# Fitting a minibinder to a TnsA endonuclease N-terminal domain-containing protein

A surface that mixes oily and polar groups asks two things of a binder: it must cover the hydrophobic side chains, and it must replace the hydrogen bonds that buried polar groups once made with water. The site on this target, a TnsA endonuclease N-terminal domain-containing protein, posed that problem across two helices, a strand and nearby loops. All structures and outcomes described here were predicted by computation, and none was measured.

Target sequence: MILQEGMLQFDFAGAVDAFKFDEQDRALATYHGLSHCMKAVDFVVEYPDHYLFVEIKDPKNSNRYGSAQDKLTLIKNLTTKFRDTFLYRWAENQLDKPVRYQCLVELDNAQTLYLMNQLKNQLPTNKHPARWQRPLVHLCAVANQATWNITFPNIQINRVT

Starting minibinder: SKKEMAKLARKLGKIYLRKVDTADNIKPSIAKVLHELLNAVQAGGASDKEIKRIQKLVDDMLADTANDTELDKQVKPELKEIFEEFVKVVKKQQ

The binder had 94 residues, so every residue numbered above 100 belongs to the target. In the binder's first helix, Tyr16, Leu17 and Val20 covered a patch including Leu113, Met116, Leu139 and Phe152. The following loop offered its backbone to Lys120, and the second helix met the target around Asn109. Each step mutated the running best and was compared with it.

## Step 1: Ala9→Glu

Ala9→Glu, in the first helix, was predicted to be deleterious. Both alanine and glutamate rested against the target's Ile150, so no lost contact explained the result. Placing a charge beside a hydrophobic side chain may have carried a desolvation cost. Ala9 stayed.

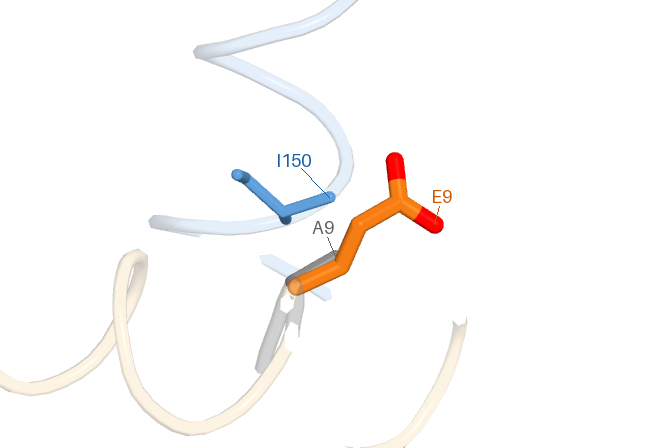
Ala9→Glu beside Ile150, with the old side chain in gray, the new one in orange and the target in blue. These views use one predicted model apiece and draw its polar contacts as dashes; the text goes by what most predictions agree on, which may be fewer bonds.

## Step 2: Val20→Phe

With Val20→Phe, predicted binding was weaker. Valine, near the end of the first helix, had touched Met116 and the target's strand residues Leu139 and Ala141. Phenylalanine left the strand and lay along Leu113, Met116, Asn117 and Lys120, while the binder's Lys19 and Thr22 lost their backbone hydrogen bonds to Lys120. The ring was probably too large for valine's space, and the mutation was dropped.

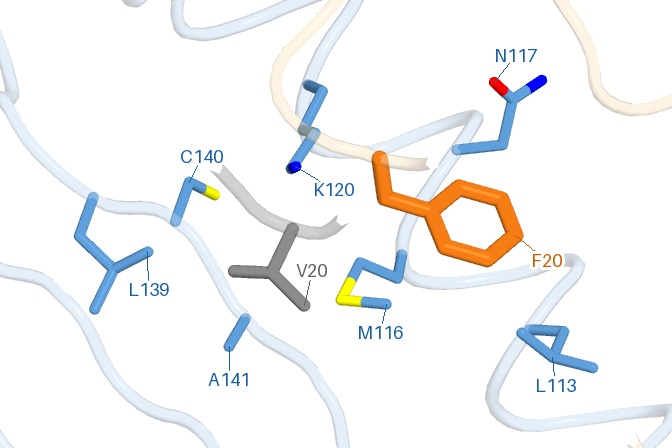
Val20→Phe among target residues including Met116, Lys120, Leu139 and Ala141.

## Step 3: Thr22→Ser/Asn25→Pro

The loop mutations Thr22→Ser/Asn25→Pro were predicted to be neutral together. Serine kept the hydrogen bond to Lys120, which came from the backbone and needed no particular side chain. Proline largely gave up asparagine's contact with Asn117, while the binder's Ala23 settled against Asn126, perhaps in compensation. The starting design remained the running best.

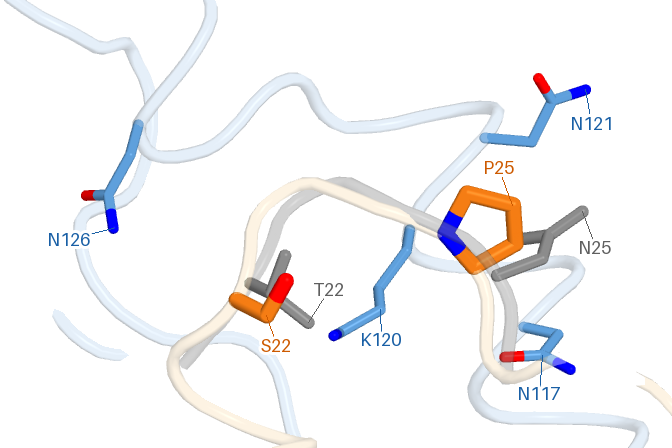
Thr22→Ser/Asn25→Pro with the target's Asn117, Lys120, Asn121 and Asn126.

## Step 4: Asp21→Glu

Asp21→Glu, at the end of the first helix, was expected to help. Aspartate had only grazed Asn126, His138 and Leu139, and glutamate likewise just brushed Asn126 and Leu139, so the contacts did not explain the gain. Glutamate's greater preference for helices may have contributed. Glu21 was carried forward.

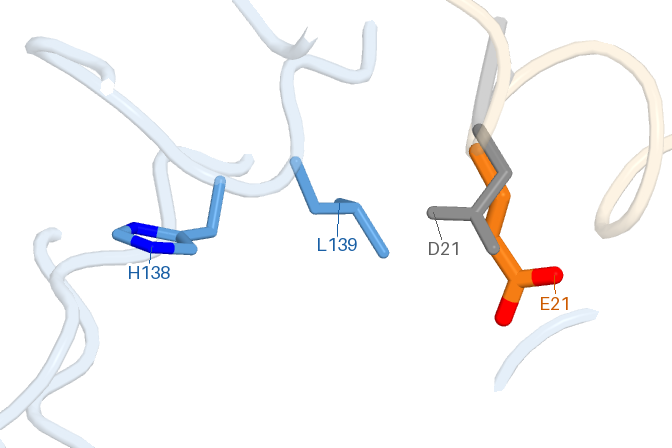
Asp21→Glu near the target's His138 and Leu139.

## Step 5: Ile26→Tyr/His35→Val

Predicted binding was much stronger with Ile26→Tyr/His35→Val. In the loop, Ile26 had made a backbone hydrogen bond to Asn117, whereas tyrosine found no lasting partner on the target. In the second helix, valine took over histidine's contacts with Asn109 and Ala110. Elsewhere, the binder's Lys19 exchanged its backbone bond to Lys120 for packing against Met116 and Lys120, Ala23 gained a backbone bond to Asn126, and Tyr16 lost touch with Leu113.

A small nonpolar side chain may have been cheaper to bury beside Ala110 than histidine, but neither mutation was tried alone, so the credit belonged to the pair. Both entered the running best.

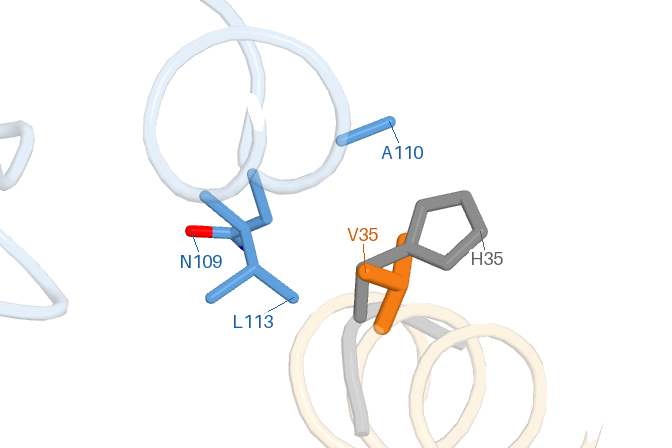
His35→Val with the target's Asn109, Ala110 and Leu113.

## Step 6: Asp24→Ala

Asp24→Ala left predicted binding about the same. The loop lost its salt bridge to the target's Lys127, along with the backbone bond from Ala23 to Asn126. Salt bridges open to water often contribute little, which could explain the tolerance. Asp24 was retained.

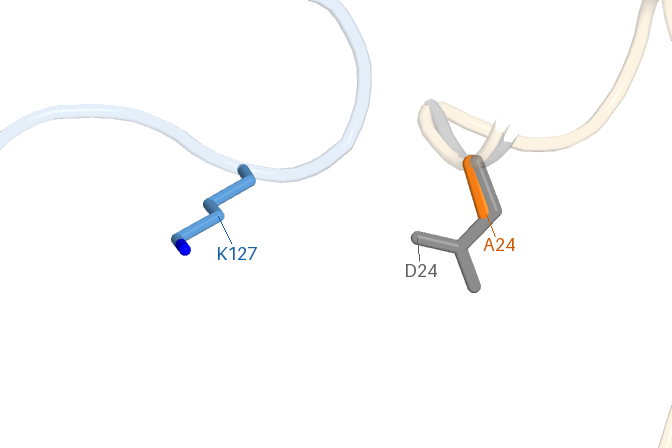
Asp24→Ala beside the target's Lys127.

## Step 7: Glu21→Lys/Leu38→Pro

Glu21→Lys/Leu38→Pro was predicted to be strongly deleterious. Glu21 had lightly touched Leu139, and Leu38 had leaned on Asn109, but the variant could not be placed reliably on the target, leaving its contacts unknown. Proline lacks the backbone amide hydrogen that a helix needs and plausibly disrupted the second helix, although the charge reversal may also have mattered. Neither mutation was kept.

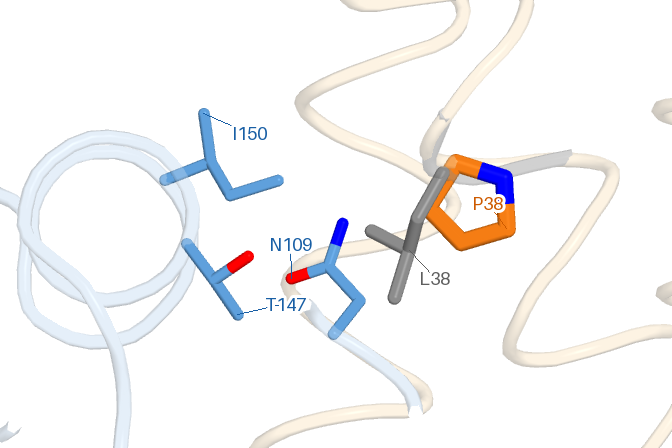
Leu38→Pro, with the variant overlaid on the earlier design's pose, near the target's Asn109, Thr147 and Ile150.

## Step 8: Gly13→Tyr/Val20→Ile

In the first helix, Gly13→Tyr/Val20→Ile was expected to hurt badly. Glycine had scarcely reached Ile150 and Thr151. Tyrosine pressed against Thr147 and Ile150, while isoleucine kept valine's contacts. The binder's Tyr16 lost Thr151, and Lys19 traded its packing on Lys120 for a backbone bond, with the two positive charges now close. Added bulk at either position may have kept the helix from seating properly. The pair was discarded.

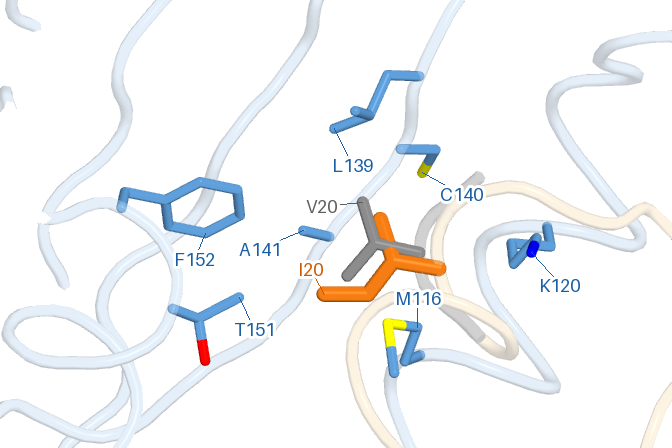
Val20→Ile among target residues including Met116, Leu139, Ala141 and Phe152.

## Step 9: Thr22→Ser

On its own, Thr22→Ser was predicted to be neutral. Its backbone bond to Lys120 survived, although Lys19 stopped packing against that residue and Ala23 lost its bond to Asn126. Threonine's methyl group appeared to matter little, and the running best was unchanged.

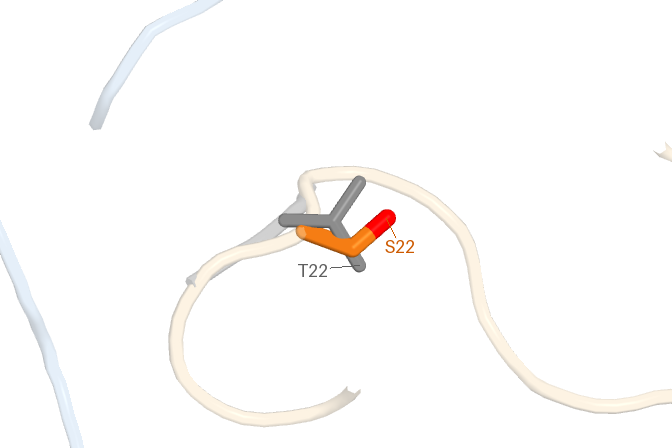
Thr22→Ser, with no target residue near enough to be drawn.

## Step 10: Ala9→Tyr/Arg10→Ile

Ala9→Tyr/Arg10→Ile made predicted binding much weaker. Tyrosine kept the contact with Ile150 and added a hydrogen bond to the backbone of Ala146. Its first-helix neighbor Arg10 had bonded to the backbone of Ile150 and lain against Pro153, and isoleucine replaced neither interaction. The binder's Gln42 also parted from Ala146. Losing arginine, crowding position 9 or both could have been responsible, and neither mutation went forward.

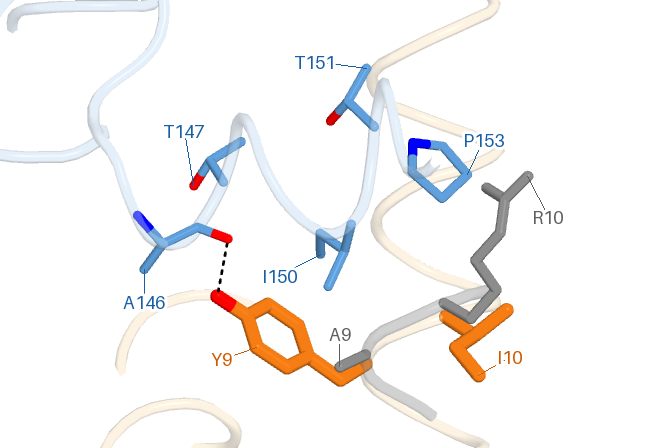
Ala9→Tyr/Arg10→Ile with target residues including Ala146, Ile150 and Pro153.

## Step 11: Asp24→Leu

Asp24→Leu was expected to make little difference. The salt bridge to Lys127 gave way to a glancing contact. As with alanine, this suggested that the charge pair was dispensable, but leucine offered no advantage and was not adopted.

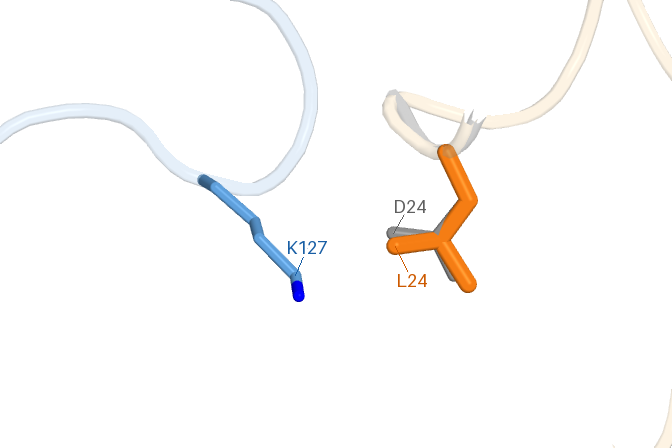
Asp24→Leu next to the target's Lys127.

## Step 12: Val35→Ile

Predicted binding held steady with Val35→Ile. The longer side chain kept Asn109 and Ala110 and also reached Leu113. Valine apparently covered enough of this surface already, and it stayed.

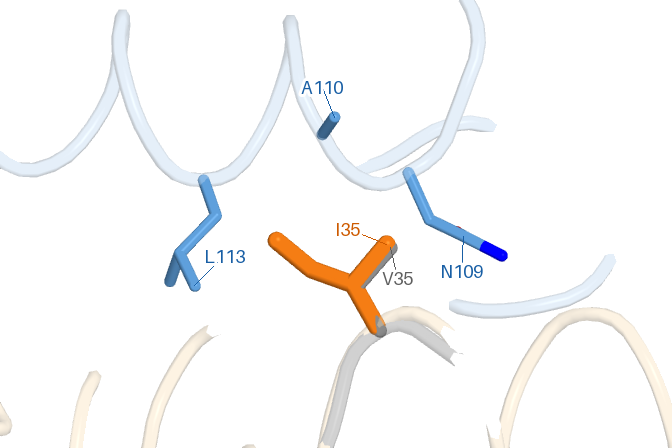
Val35→Ile beside the target's Asn109, Ala110 and Leu113.

## Step 13: Val20→Ala/Ala31→Gln

Val20→Ala/Ala31→Gln was predicted to be beneficial. Ala20 gave up valine's contacts with Met116 and Phe152 and its backbone bond to Lys120. It remained against Leu139 and Ala141, however, and formed a backbone-to-backbone hydrogen bond with Cys140. In the second helix, Ala31 had hardly reached Leu113, whereas glutamine lay against it and hydrogen-bonded to Asn117.

The binder's Tyr16 regained Leu113, and Lys19 swapped packing on Lys120 for a backbone bond, bringing their charges close. The loop lost its Ala23–Asn126 bond and Asp24–Lys127 salt bridge. Alanine may have let the backbone approach the strand while glutamine filled a gap, but their effects were not separated. Both were carried forward.

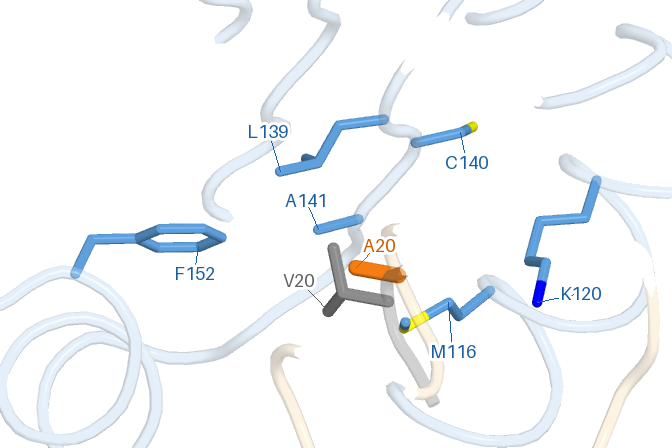
Val20→Ala with target residues including Met116, Leu139, Cys140 and Ala141.

## Step 14: Tyr16→Lys/Asn39→Asp

Tyr16→Lys/Asn39→Asp was expected to hurt severely. Tyrosine had spanned Leu113, Met116, Thr147 and Thr151. Lysine kept only Met116 and the hydrogen bond to the backbone of Val142. In the second helix, Asp39 preserved asparagine's bond to Asn109, while polar contacts around the binder's loop rearranged. Replacing an aromatic ring with a charge on a hydrophobic patch was the likelier cause, though Asp39 could not be excluded. The running best stood.

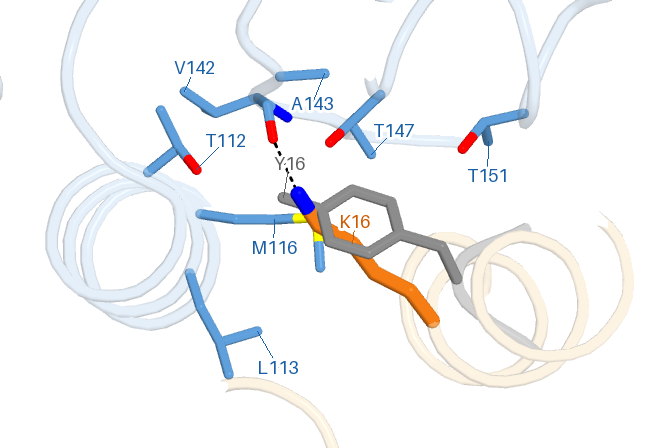
Tyr16→Lys among target residues including Leu113, Met116, Val142, Thr147 and Thr151.

## Step 15: Lys19→Leu/Thr22→Ser

The prediction for Lys19→Leu/Thr22→Ser was neutral. Leucine kept Met116 and removed the positive charge near Lys120, but lost lysine's contact with Leu113 and its hydrogen bond to Asn117. These effects may have cancelled. Both mutated positions retained their backbone bonds to Lys120, and the pair was not adopted.

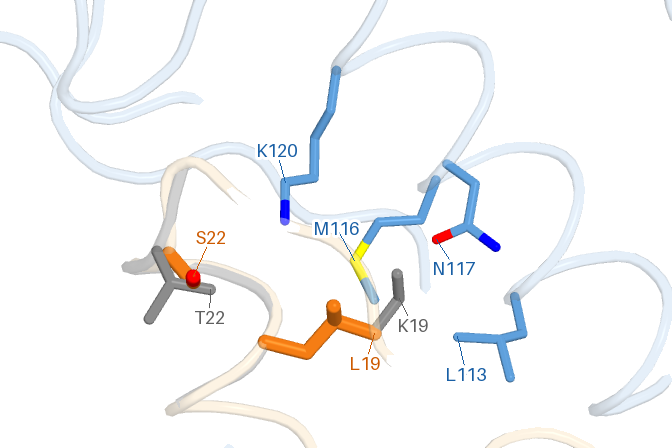
Lys19→Leu/Thr22→Ser with the target's Leu113, Met116, Asn117 and Lys120.

## What this target wants from a binder

The best design overall came from step 13 and carried Asp21→Glu/Ile26→Tyr/His35→Val/Val20→Ala/Ala31→Gln. Its predicted binding was much stronger than that of the start, and its interface was modelled with confidence.

Final minibinder: SKKEMAKLARKLGKIYLRKAETADNYKPSIQKVLVELLNAVQAGGASDKEIKRIQKLVDDMLADTANDTELDKQVKPELKEIFEEFVKVVKKQQ

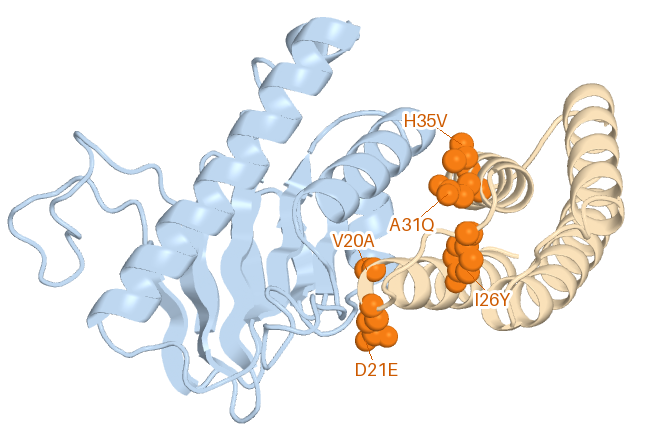
The final complex, with the target in pale blue, the binder in pale orange and side chains that differ from the start as orange spheres.

In the binder's first helix, the predictions favored tyrosine at 16 to bridge the target's helices and a small nonpolar residue at 20 against its strand. They also favored glutamate over aspartate at 21, and retaining Ala9, Arg10 and Gly13. Leu17 covered Thr151 and Phe152 but was never varied.

In the second helix, they favored glutamine at 31 (introduced with Ala20) and a branched nonpolar residue at 35 (introduced with Tyr26), while Leu38, Asn39 and Gln42 surrounded the target's Asn109. The loop engaged Lys120 mainly through its backbone and tolerated the substitutions tried at 22, 24 and 25.

The predictions argued directly against glutamate at 9 and phenylalanine at 20. On the less certain evidence of paired mutations, they also disfavored bulk at 9 or 13, lysine at 16 and proline within the second helix.